Student: The target is TorD, a bacterial molecular chaperone. Its sequence is: MAISTDTLLCLQSIANVLHKVLLDLPTAELVEHFTLSDIATQWPRLTHRQRESMALNKLSDYLKHWDGSREQLIALQLDYGQLFNGPGTPVAPPWGSVYQSASGLLNGSSTQDLLTFYQQHGLQIHFDRNEPVDHLGLICVVIAYLLDKMATDNREQYSPILQRLLTDHVQPWVQRCLSLAEEHAQTGYYLGLSLLASEYFRYLQAVSNELDDSDA

The starting design is a 68-residue minibinder: MSDDELLERAFALLIIIFIIIYNESDDDDDDDESIYDENKRKLERMEKRLESKGTDIDEKIDYKDRYL

Where on TorD does it sit?

Tutor: On a mostly helical surface near the N-terminus, with an adjoining loop. The site mixes nonpolar residues, including L9, V17, F34 and P44, with polar and charged ones. The binder has three helices, and the first supplies most of the contact. All structures here are predicted, and effects on binding are computed from them rather than measured.

Student: The first trial is L14Q. L14, on the binder's first helix, only grazes target S13. What happens?

Tutor: Predicted binding is greatly improved. Q14 forms a hydrogen bond with target N16, so an amide probably suits this polar patch better than leucine, whose side chain cannot make such bonds. The change is carried into the working design, the best so far, against which the next trial is judged.

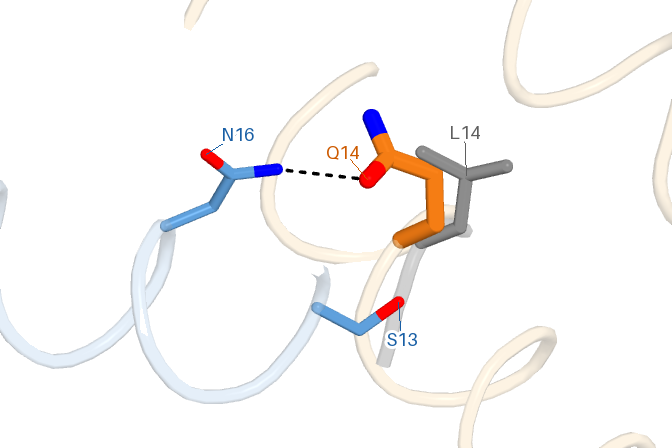
L14Q beside target S13 and N16, with the old side chain gray, the new one orange and target residues blue. Each close-up shows one of several predicted models, with close polar atoms joined by dashes; some don't hold up in repeat predictions, and the text doesn't count them.

Student: What about A10F? Binder A10, on the same helix, rests against target C10, and its backbone hydrogen-bonds to target S13.

Tutor: It is strongly disfavored by the calculation and is dropped. No reliable bound arrangement emerges, so there are no new contacts to read. The likely explanation is that the helix lies too close to TorD here to admit an aromatic ring.

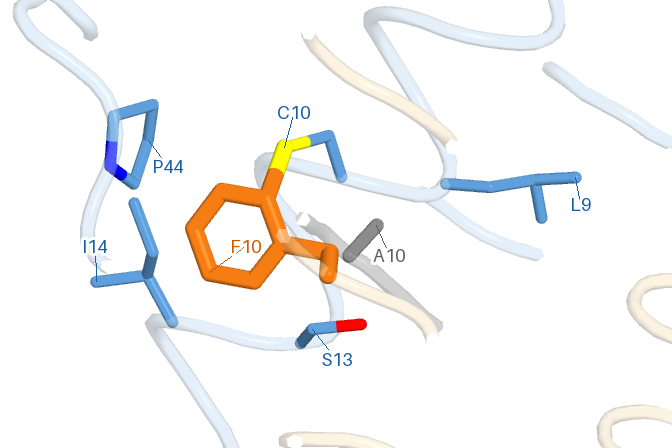
A10F with target L9, C10, S13, I14 and P44.

Student: Binder R9 hydrogen-bonds to the backbone of target T41 and W43 and lies against target Q42 and P44. How does R9H fare?

Tutor: It underperforms in silico, so arginine stays. Histidine still touches target Q42 and P44 and bonds to the backbone of Q42, but the original hydrogen bonds are gone. Arginine's reach and multiple donor groups seem better matched to this stretch of backbone.

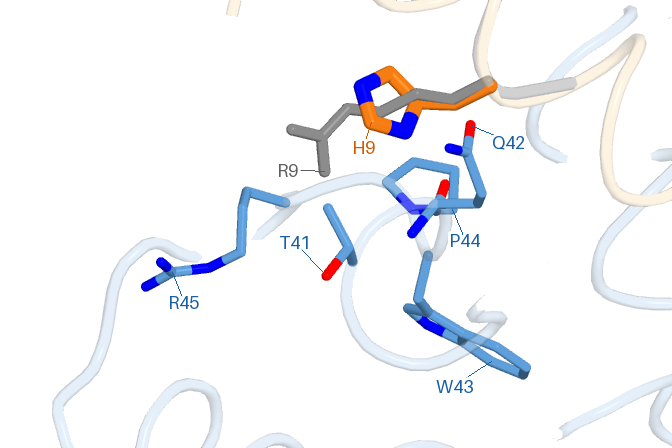
R9H with target T41, Q42, W43, P44 and R45.

Student: On the binder's second helix, K42 leans on target Q12. What does K42Q do?

Tutor: It gives a better predicted binder. The binder's new Q42 keeps that contact and hydrogen-bonds to target Q12, S13 and N16 and to the backbone of L9. Binder Q14 also gains a bond to target S13. An amide can both donate and accept hydrogen bonds, whereas lysine's side chain only donates, which may explain the fit. The working design now carries L14Q+K42Q.

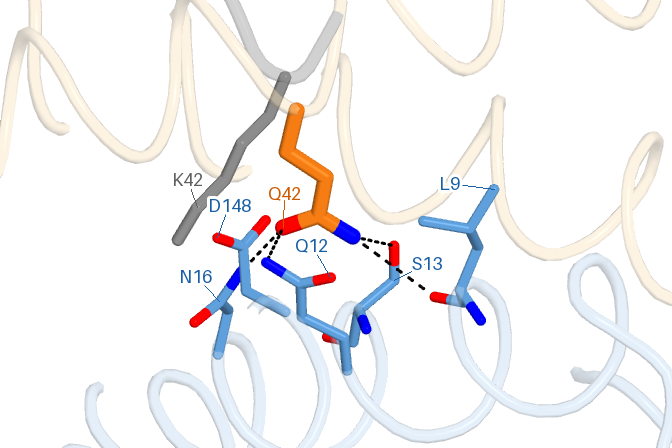
K42Q with target L9, Q12, S13, N16 and D148.

Student: One turn along, binder R45 forms a salt bridge with target D148 and touches target L9 and T152. What comes of R45S?

Tutor: Predicted binding is reduced, and R45 is retained. Serine only brushes target T152, giving up the salt bridge and the contact with L9. It is probably too short to span the gap, and it offers the aspartate no countercharge.

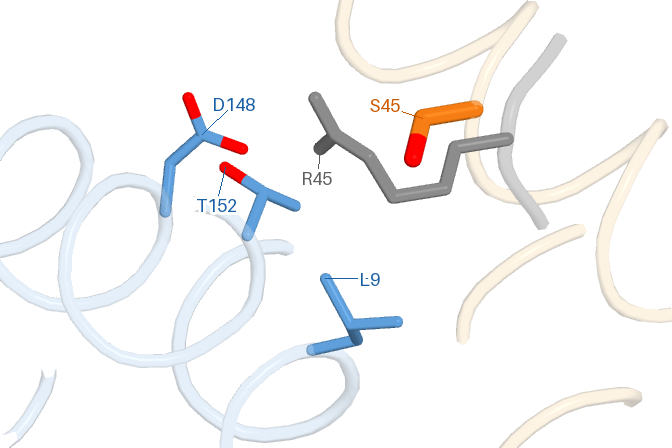
R45S with target L9, D148 and T152.

Student: Back on the first helix, binder A12 touches the target's Q42. How does A12L compare?

Tutor: Predicted binding is essentially unchanged, so alanine stays. Leucine keeps that contact and also reaches target S37. There appears to be room for a larger side chain, but laying a hydrocarbon against polar residues may bring little reward.

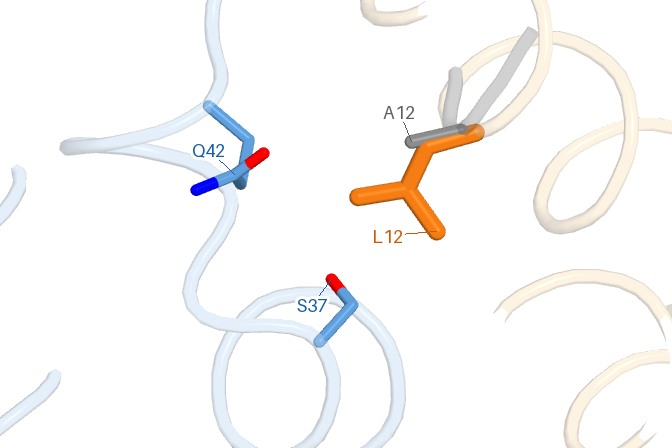
A12L with target S37 and Q42.

Student: Binder S52, on the second helix, has no lasting contact with TorD. What is the result of S52A?

Tutor: The calculation has no real preference, and the change is not adopted. Alanine makes no steady contact either, so the hydroxyl presumably matters little to the interface.

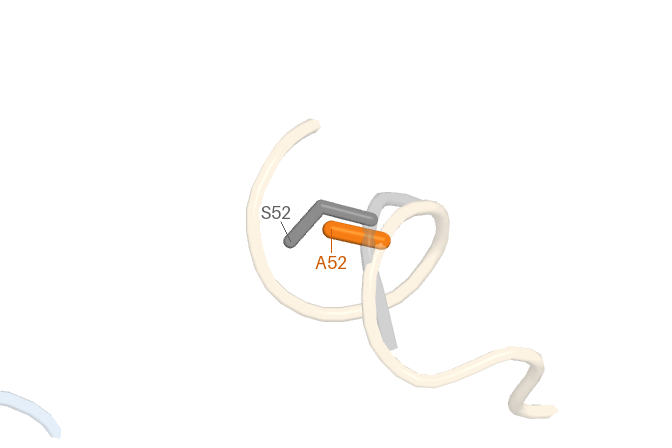
S52A, with no target residue near enough to be drawn.

Student: Binder E24, on the first helix, has a salt bridge to target K20 but also lies near the like charge of target D24. And E24D?

Tutor: It performs about the same in silico, so E24 remains. The shorter aspartate keeps the bridge to target K20 and is no longer close to the target's D24. Either acid seems able to serve the lysine, and moving away from the like charge brings no clear benefit.

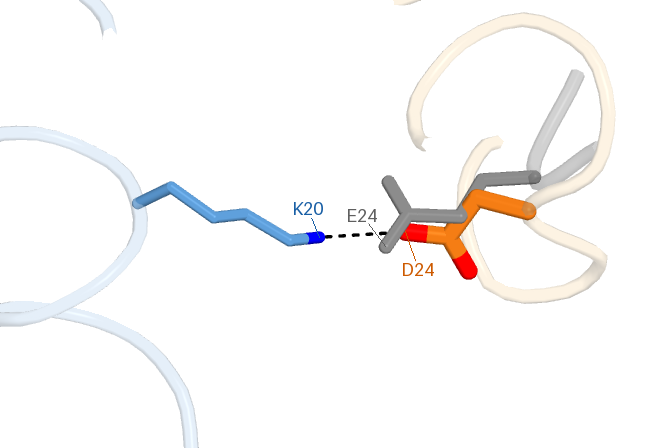
E24D with target K20.

Student: I61L alters the binder's third helix, where I61 makes no consistent contact with the target. How does it do?

Tutor: It comes out level with the working design in the calculation and is set aside. Leucine does not engage TorD either, which fits a swap between similar side chains outside the interface.

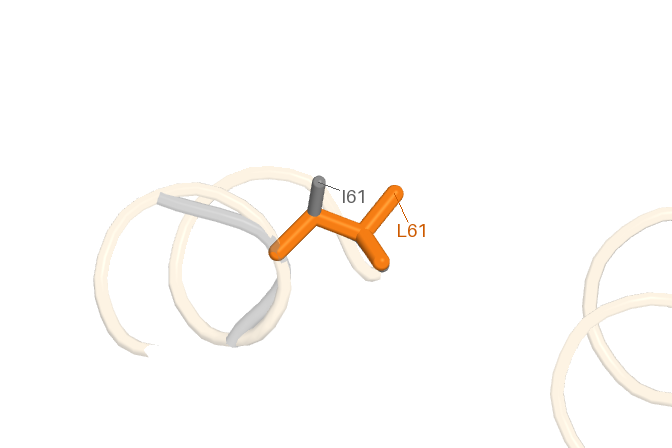
I61L, with no target residue within drawing distance.

Student: Binder M1 sits in the loop before the first helix, against target P44 and R45. What follows from M1F?

Tutor: The result is a poorer predicted binder, so methionine is kept. Phenylalanine finds no stable contact, and the hydrogen bonds from binder D3 to target T7 and from binder Q14 to target S13 disappear. Flexible methionine may settle against the target's loop in a way that a rigid ring cannot.

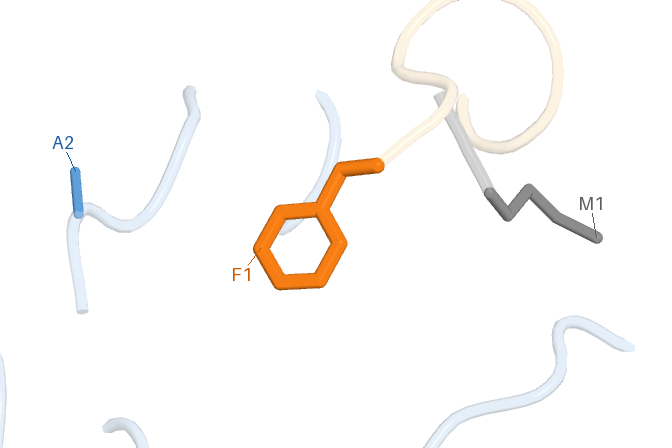
M1F with target A2, the old binder overlaid on the new pose.

Student: Binder L6, early in the first helix, nestles against target C10 and P44. What about L6V?

Tutor: The calculation disfavors it, and leucine stays. Valine touches target D6 and C10 but misses P44. Binder M1 also loses target P44, and binder D3 loses its hydrogen bonds to target S4 and T7. The shorter, branched side chain probably alters how this end of the helix is seated.

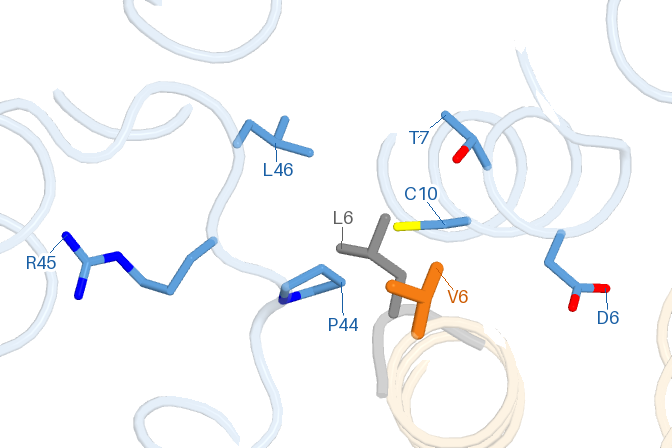
L6V with target D6, T7, C10, P44, R45 and L46.

Student: On the third helix, binder Y63 hydrogen-bonds to target H33 and rests on target L36. How does Y63F turn out?

Tutor: It underperforms in silico and is discarded. The ring touches target L36 and S37, but without the hydroxyl it has no hydrogen bond to H33. That is the simplest explanation, although distant contacts also shift, with binder L6 leaving target P44, for example.

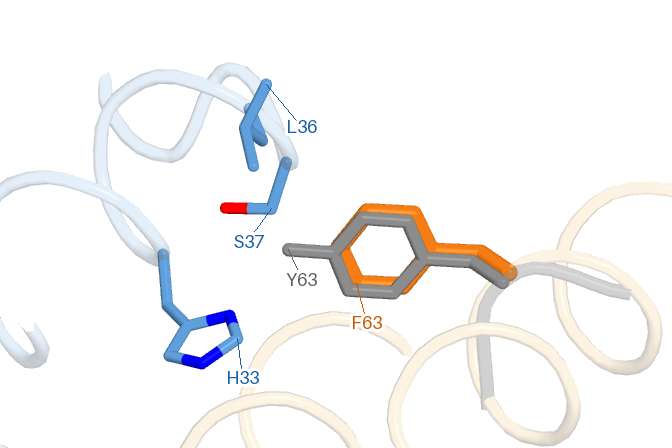
Y63F with target H33, L36 and S37.

Student: Binder E33, on the second helix, has no regular partner on TorD. What does E33I bring?

Tutor: Predicted binding stays about where it was, so the change is not carried forward. Isoleucine also lacks a steady partner. Elsewhere, binder I35 meets target F127 and binder E38 bonds to target Q12, while other contacts lapse, including the bond from binder Q42 to target N16. These gains and losses may cancel.

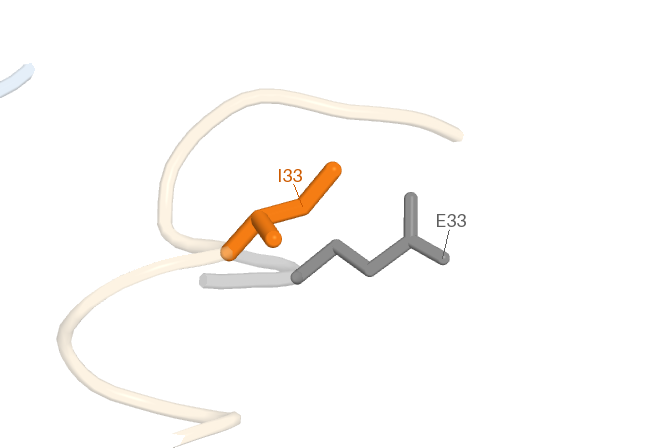
E33I, with no target residue close enough to show.

Student: Now A10F is tried on the design carrying L14Q+K42Q, where binder A10 still touches target C10. What is the outcome?

Tutor: Predicted binding is sharply reduced again, and alanine stays. Once more the binder cannot be placed with any certainty. Seeing this with either lysine or glutamine at binder position 42 supports the inference that the ring does not fit.

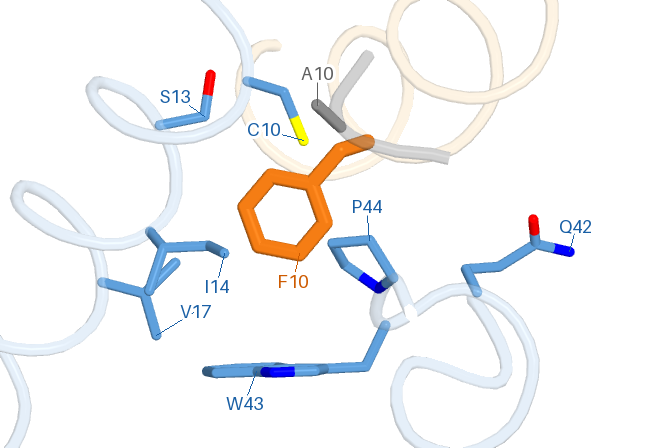
A10F with target C10, S13, I14, V17, Q42, W43 and P44.

Student: Binder D31, on the second helix, makes only glancing contact with target H126. How about D31N?

Tutor: It is neither favored nor disfavored by the calculation, so D31 remains. Asparagine has no persistent contact with TorD, suggesting that the charge here contributes little.

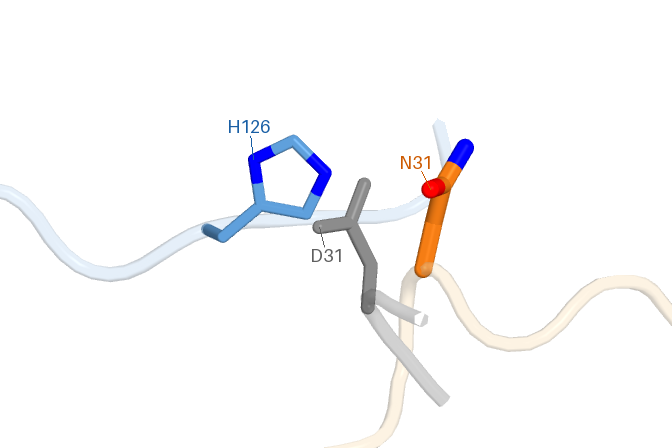
D31N with target H126.

Student: Binder N23, on the first helix, hydrogen-bonds to target E29. What does N23K do?

Tutor: It is about an equal predicted binder, and asparagine is kept. Lysine replaces the hydrogen bond with a salt bridge to the same glutamate. The contacts do not show why that adds nothing, though the cost of pulling charges from water and restraining a long side chain could offset the attraction.

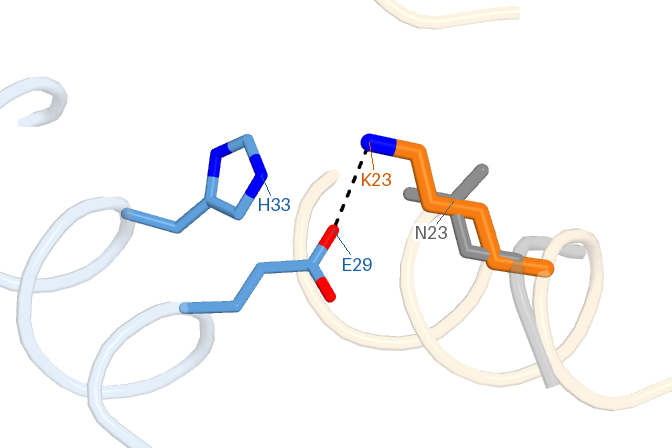
N23K with target E29 and H33.

Student: Which design is best overall?

Tutor: The one carrying L14Q+K42Q, which far outperforms the starting design in silico and has a confidently predicted interface. Its sequence is: MSDDELLERAFALQIIIFIIIYNESDDDDDDDESIYDENKRQLERMEKRLESKGTDIDEKIDYKDRYL

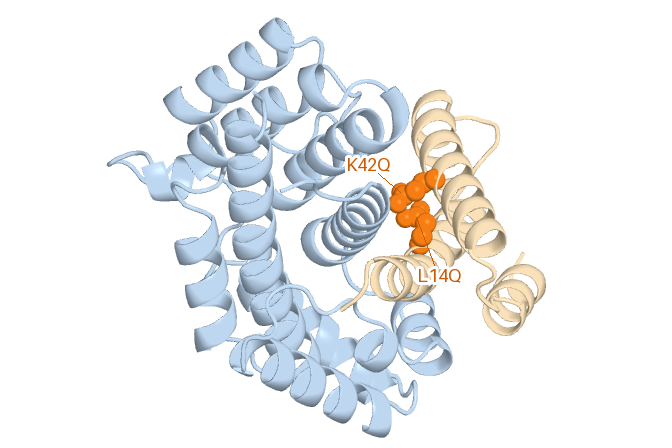
The whole final complex, with TorD pale blue, the binder pale orange and the side chains changed by L14Q+K42Q as orange spheres.

Student: So what does this target want from a binder?

Tutor: The predictions favor glutamines at binder positions 14 and 42, hydrogen-bonding into the polar patch of target Q12, S13 and N16. They also favor a small residue at binder position 10 and side chains with reach around it: M1 and L6 against target P44, and R9 bonding to the backbone of target T41 and W43. On the other helices, they prefer binder R45 paired with target D148, and binder Y63 with its hydroxyl toward target H33.

In the model, binder L13, I16, I17 and I20 cover a nonpolar strip that includes target V17, L30, F34 and I39, while binder R49 and K53 pair with target D6, though no trial tests those positions. The changes tried at binder positions 12, 23, 24, 31, 33, 52 and 61 make little computed difference. Above all, the predictions advise against a bulky ring at binder position 10, and also against phenylalanine at 1 or 63 and the shorter side chains tried at 6, 9 and 45.